A tyrosine on a short helix stands out at this site, with serines and leucines around it and a strand carrying valines and an aspartate nearby. It belongs to the target, an HflX C-terminal domain-containing protein from Clupeocephala, and the binder is a nanobody. Structures and binding changes alike come from computer prediction, not from laboratory measurement.

The target sequence, possibly a single domain of the protein: SYEPSEPNSLPISALRGQGLEELKTVVEEAIVRSTGKQVLTLPVDLSSSQLSWLYKEATVQEVDVNPDEGSAVVKVIISAAAYGRYRKMFQLS

The starting nanobody: QVQLVESGGGLVQPGGSLRLSCAASGFTDSIVLMAWFRQAPGKEREGVSWLNVRNGKTTYVDSVKDRFTISRHNANNTVYLQMNMLKPEDTAIYYCAANVVGPGYSDSGSNWYWGQGTQVTVSS

Modelled complex:
């Protein structure tokens, strides 16, 4: 065992100097591990129902529109089962 | 359903400014993107600017970047397009559009709802 006063004993306070973005990443990874879902970044065609489907069947975290192509890049938290249905519905490989 | 009504179009000289408004009503909590599109005579309708309603991020095509600003008034579901330094090439019918999830979503059709459009003419 260890004492909190030891430098090698690094509880949650070790994240203090790394900023909030690193803490957010650690929390997101723990959620993914506990739920069996994965974080994916997927291209979508904005003229299709892909974006709306992902909002319905997954957790959309970010949408970055690519104006030159009528598309977007979407960061999602999605189960393997839902992602399989997505690929089948939109004929993606 | 979502209904969109544009206003603010008109005739302006090159270098001038206009502000378009788009009032959204109905199931507006279902909107995830608001956008402005435009269609010049004889051309296909093209996207101009997008606003992510959930996080406030904005995107522009290169031809209007730094001249046009899309924004939203929090209290009344109104989206604006401020158009500065207007050029004859900006002449078009401008359409407000919304991408929707939940009530009003259709698996078999377009997930975009459209206003009727407002004419912008840039001419000396």
């Amino acid at each position: 065992s260890y004492e909190p006063s030891e430098p090698n004993s690094l509880p949650i306070s070790a994240l203090r100097g790394q900023g909030l973005e690193e803490l957010k990443t650690v929390v997101e990874e723990a959620i993914v591990r506990s739920t069996g879902k994965q974080v994916l970044t997927l291209p979508v065609d904005l003229s299709s129902s892909q974006l709306s489907w992902l909002y319905k069947e997954a957790t959309v975290q970010e949408v970055d529109v690519n104006p030159d192509e009528g598309s977007a890049v979407v960061k999602v938290i999605i189960s393997a089962a839902a992602y399989g249905r997505y690929r089948k519905m939109f004929q993606l490989s | 359903q979502v209904q969109l009504v544009e206003s603010g179009g008109g005739l302006v000289q090159p270098g001038g400014s206009l502000r378009l408004s788009c009032a959204a009503s109905g199931f507006t909590d279902s909107i995830v993107l608001m956008a402005w599109f435009r269609q010049a005579p004889g051309k296909e309708r093209e996207g101009v600017s997008w606003l992510n309603v959930r996080n406030g991020k904005t995107t522009y095509v290169d031809s209007v970047k730094d001249r046009f600003t899309i924004s939203r008034h929090n209290a009344n579901n109104t989206v604006y397009l401020q158009m500065n330094m207007l050029k004859p090439e900006d002449t078009a019918i401008y359409y407000c559009a919304a991408n929707v999830v939940g009530p009003g979503y259709s698996d078999s059709g377009s997930n975009w709802y459209w206003g009727q459009g407002t004419q912008v003419t840039v001419s000396s």

Numbering runs sequentially along each chain and follows no antibody scheme. At the start, the binder's V32 and V101 rest on that tyrosine, Y55, while its W112 lies against target L46. In CDR2, W50 and T59 cover target V65 and P67.

The first candidate changes L to F at position 33 in CDR1 and N to Q at position 111 in CDR3. L33 grazes target L46 and L51, and N111 rests on target S52. Predicted affinity falls sharply, and the nanobody can no longer be placed reliably. Both side chains grow and may crowd the interface, but their effects cannot be separated.

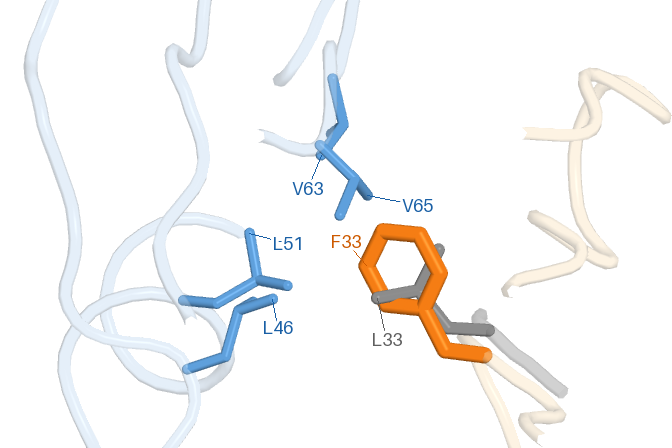
L to F at position 33 near target L46, L51, V63 and V65, with the old side chain gray, the new one orange and target residues blue. The close-ups each come from a single predicted structure, whose polar contacts are dashed; the description keeps to bonds found in a majority of the models.

Again from the start, a candidate changes M to V at position 34 and N to I at position 99. M34, in CDR1, has no steady target contact, while N99, in CDR3, brushes target L46 and L51. The calculation favors the pair, which becomes the running best. V34 still makes no steady contact, and I99 lightly meets both leucines and target S52. A nonpolar side chain may suit the leucines better than an amide, though either edit could be responsible.

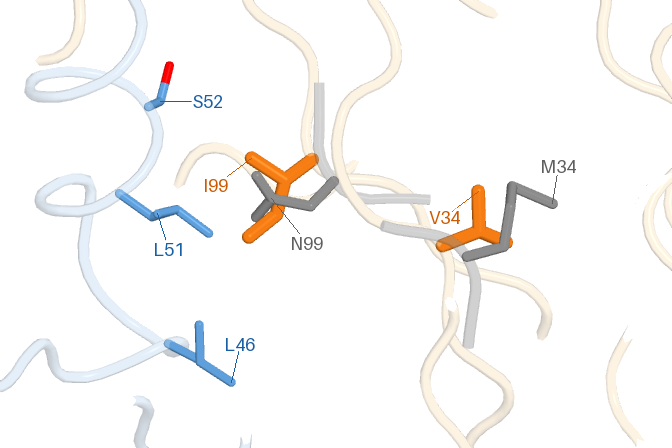
N to I at position 99 and M to V at position 34, with target L46, L51 and S52.

Next come K to R at position 57 in CDR2 and V to Y at position 101 in CDR3. K57 forms a salt bridge with target D64, and V101 sits against target Y55. The predicted effect is strongly negative, leaving no dependable pose. Since arginine keeps the charge, the tyrosine's bulk is a plausible cause, but neither edit is tested alone.

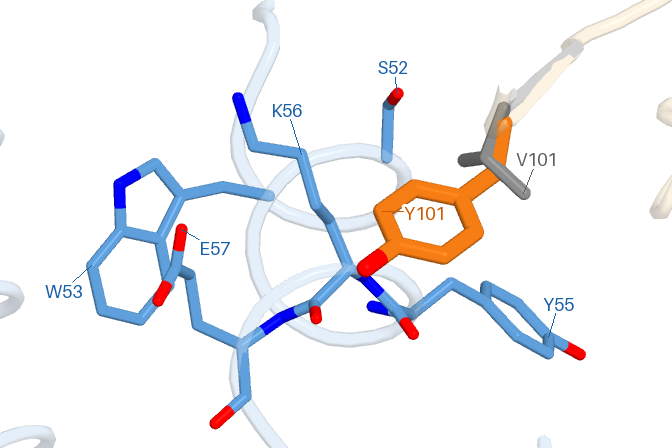
V to Y at position 101, laid onto the earlier design's pose, with target S52, W53, Y55, K56 and E57.

Another candidate pairs N to D at position 52 in CDR2 with D to W at position 107 in CDR3. Binder N52 skims target Y55 and V63, and D107 skims target S49 and M89. By the score it is far inferior to the running best. Its placement is uncertain, so contacts cannot show whether the shifted charge or the large ring is at fault.

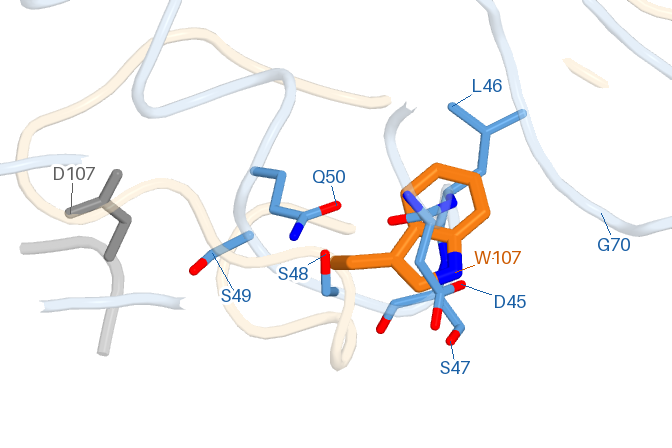
D to W at position 107, laid onto the earlier design's pose, with target D45 through Q50 and G70.

R to A at position 54 in CDR2 is tried with D to S at position 107. R54 has a marginal contact with target Y55, as D107 does with target S49 and M89. The calculation strongly disfavors this candidate and settles on no clear complex. Two charges disappear together, and the slight original contacts do not explain the loss.

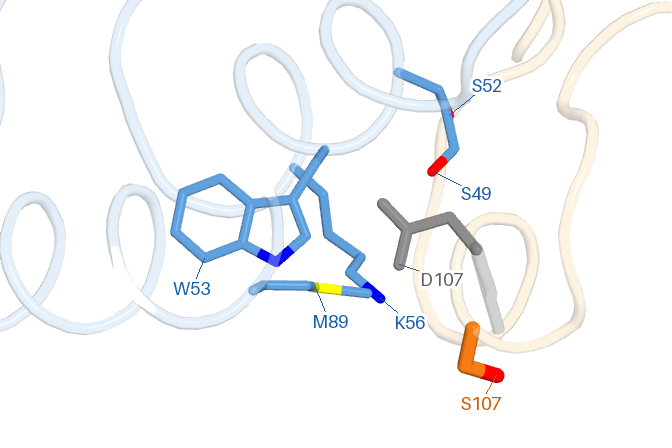
D to S at position 107, laid onto the earlier design's pose, with target S49, S52, W53, K56 and M89.

N to D at position 52 now comes alone, replacing the amide that skims target Y55 and V63. Predicted affinity falls steeply. Binder D52 keeps only a faint contact with V63. A carboxylate may be costly to shield from water here, or may be repelled by target D64.

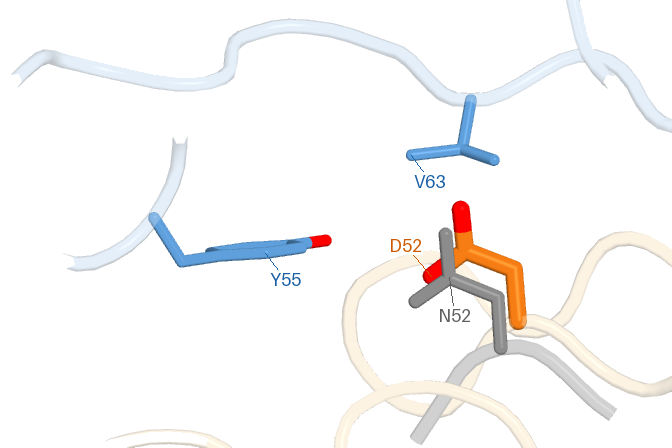
N to D at position 52, with target Y55 and V63.

In CDR1, V to F at position 32 enlarges a side chain that leans on target Y55. The result is far inferior by the score, with no trustworthy binding arrangement. Aromatic rings can stack, but this spot may lack room for another.

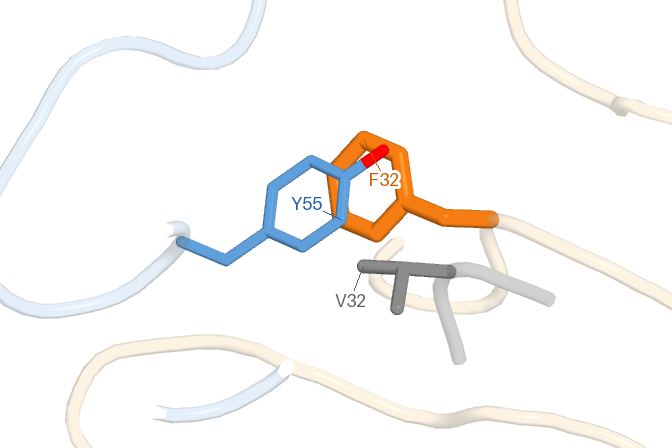
V to F at position 32, with target Y55.

The following candidate combines V to S at position 32 with G to T at position 109 in CDR3. V32 leans on target Y55, and the backbone of G109 hydrogen-bonds to target S49. The predicted effect is negative and large, and the pose becomes unreliable. Serine offers less nonpolar surface, and threonine restricts the backbone more than glycine, so either could contribute.

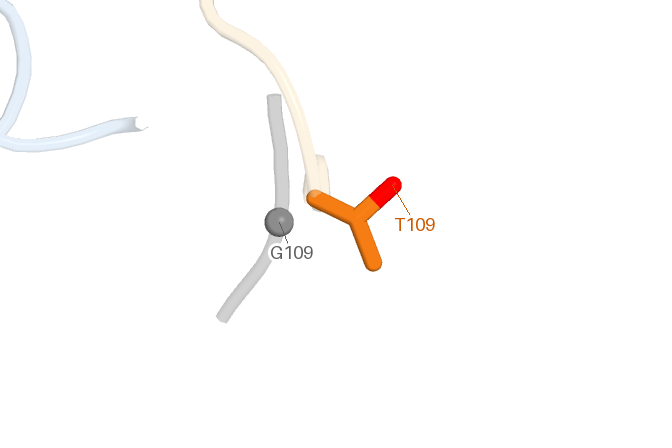
G to T at position 109, with no target residue close enough to be drawn.

G to D at position 104 alters a CDR3 residue with no steady target contact. Predicted affinity rises, and D104 joins V34 and I99 in the running best. The aspartate makes no steady contact either, so contacts do not explain the gain. An influence on loop shape is possible.

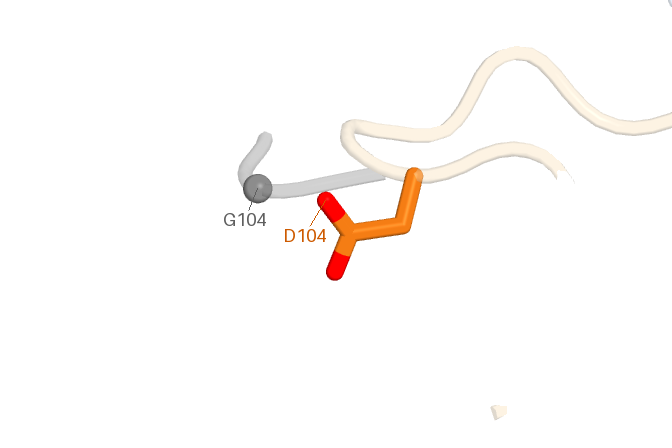
G to D at position 104, with the old binder laid onto the new pose and no target residue close enough to be drawn.

On this new background, a candidate repeats N to D at position 52, where the asparagine still grazes target Y55 and V63. It is heavily disfavored by the calculation. D52 keeps both light contacts, while binder Y105 gains contact with target K56 and binder L33 loses its hold on target L46. Because aspartate and asparagine are so alike in shape, a loss on both backgrounds points to the charge or the missing amide donor.

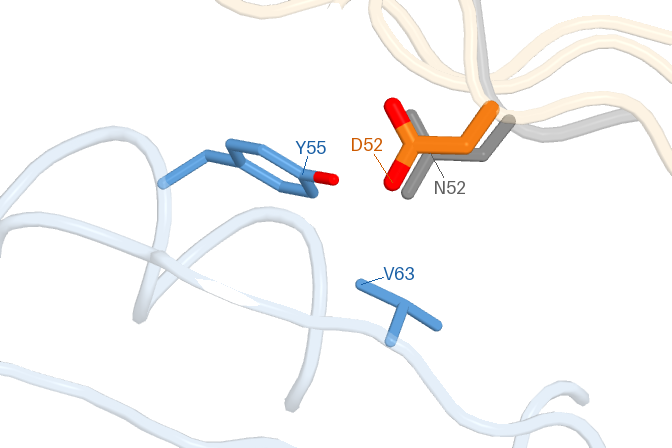
N to D at position 52, beside target Y55 and V63.

N to D at position 111 makes the same substitution at a residue now resting on target S49. Predicted affinity falls far below that of the running best. Yet D111 lies against target S49 and S52 and hydrogen-bonds to S52, so the contacts alone would mislead. The new bond may not repay the cost of partly burying a charge.

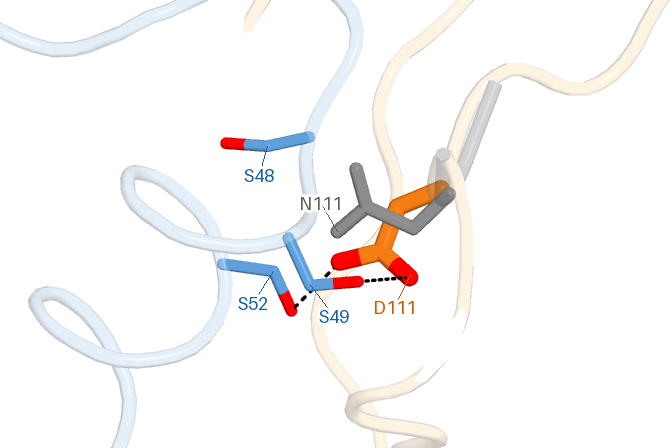
N to D at position 111, with target S48, S49 and S52.

Two CDR3 edits follow, G to P at position 109 and W to V at position 112. G109 shares a backbone-to-backbone hydrogen bond with target S49, and W112 both covers target L46 and hydrogen-bonds to its backbone. The candidate is far inferior by the score, and no reliable complex emerges. Proline has no backbone NH and valine no indole NH, so either may break a bond.

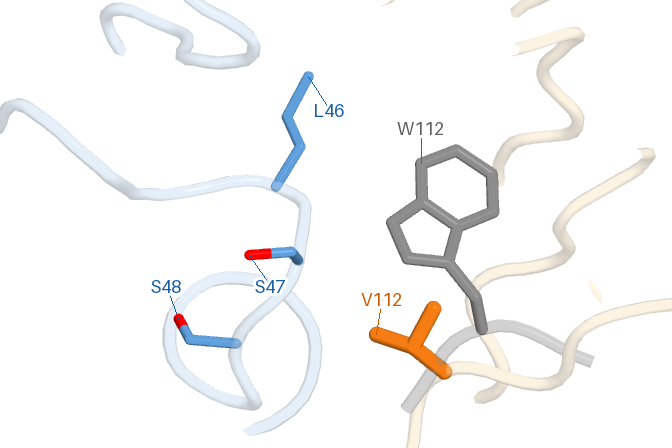
W to V at position 112, with target L46, S47 and S48.

R to N at position 54 shortens and neutralizes the side chain that just reaches target Y55. Predicted affinity is essentially unchanged, and the running best keeps R54. N54 hydrogen-bonds to Y55, binder Y105 meets target K56, and binder V61 leaves target P67. These shifts may cancel, and the arginine's charge appears dispensable.

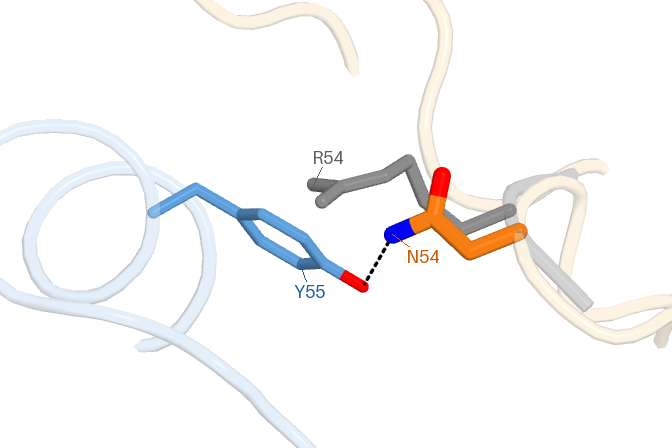
R to N at position 54, with target Y55.

W to M at position 112 puts a flexible nonpolar chain in place of the ring that covers target L46 and bonds to its backbone. The predicted effect is strongly negative. M112 still lies on L46, but the hydrogen bond is gone. Binder I99 gains contact with L46 as binder L33 loses it, and binder T59 parts from target V65. Nonpolar contact alone seems a poor substitute for the indole's shape and donor.

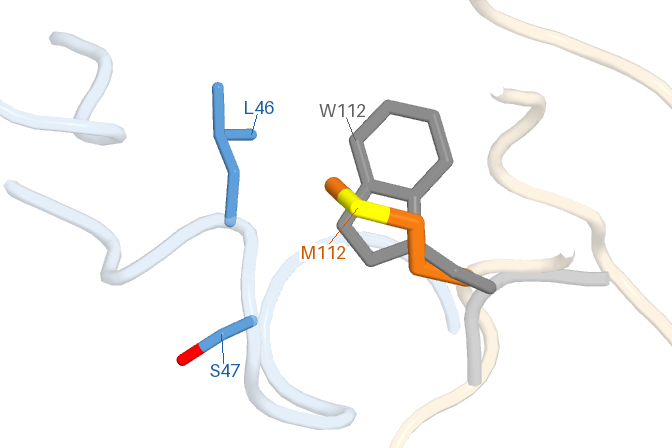
W to M at position 112, with target L46 and S47.

Nearby in CDR3, S to L at position 110 replaces a residue in glancing contact with target S47. The calculation disfavors it by a wide margin and cannot place the nanobody with confidence. Leucine may be too bulky or too nonpolar for this serine-rich edge of the target.

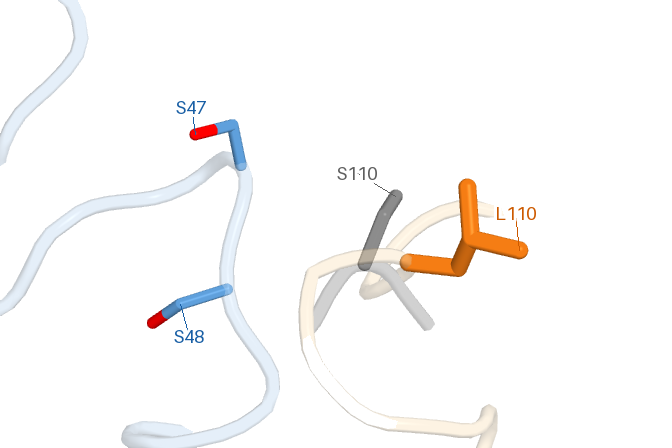
S to L at position 110, with target S47 and S48.

Another CDR3 candidate changes I to Y at position 99 and G to S at position 102. I99 now sits against target L51, and the backbone of G102 hydrogen-bonds to target S52. This pair is superior by the score and becomes the running best. Y99 lies on target L51 and S52 and hydrogen-bonds to the backbone of target S48 and S52. S102 makes backbone hydrogen bonds to target S52 and K56, while binder Y105 settles against K56 and hydrogen-bonds to target E57. Tyrosine's ring and hydroxyl plausibly suit this mixed surface, but the gain can be credited only to the pair.

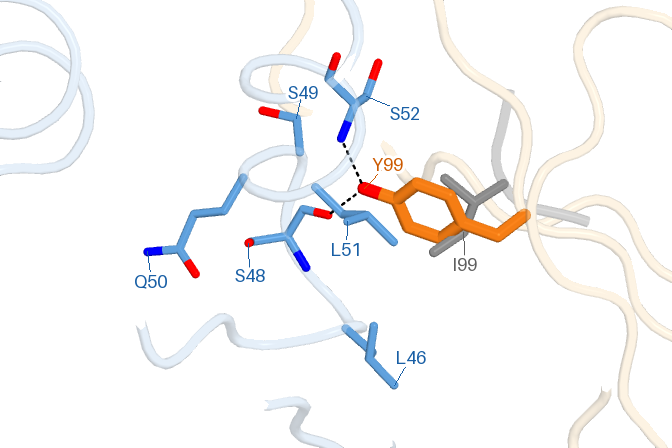
I to Y at position 99, with target L46 and S48 through S52.

The overall best design carries V34, Y99, S102 and D104. Its modelled interface is confident, and its predicted affinity is far above that of the start.

Its sequence: QVQLVESGGGLVQPGGSLRLSCAASGFTDSIVLVAWFRQAPGKEREGVSWLNVRNGKTTYVDSVKDRFTISRHNANNTVYLQMNMLKPEDTAIYYCAAYVVSPDYSDSGSNWYWGQGTQVTVSS

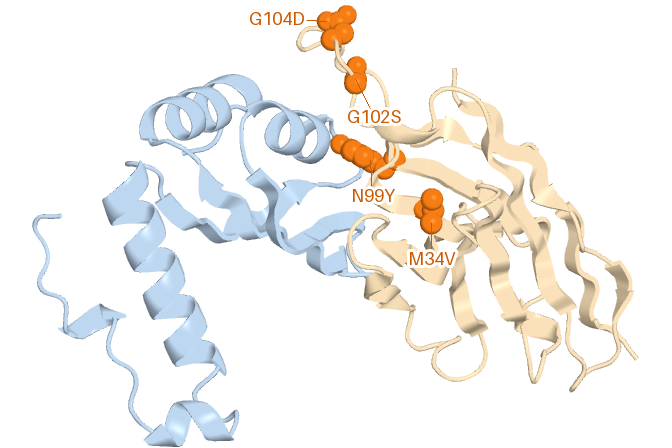
The whole final complex, with the target pale blue, the binder pale orange and side chains that differ from the start as orange spheres.

The predictions favor a binder whose CDR3 combines close packing with hydrogen bonds along the target's L46 to E57 stretch. Tryptophan at binder position 112 has direct support as the partner for target L46. Binder Y99 with S102 suits the helix, and Y105 reaches target W53, K56 and E57. Aspartate is favored at binder position 104, despite making no steady contact.

Around target Y55, the favored design keeps compact valines at binder positions 32 and 101 and tolerates arginine or asparagine at 54. Binder L33 rests on target L51, W50 and T59 cover target V65 and P67, and K57 supplies a positive charge for target D64, though no candidate isolates these roles.

The predictions argue against aspartate at binder positions 52 and 111, phenylalanine at 32, leucine at 110 and methionine at 112. Edits at 33, 57, 101, 107 and 109 are tested and disfavored only in pairs, so keeping those residues is a more tentative preference.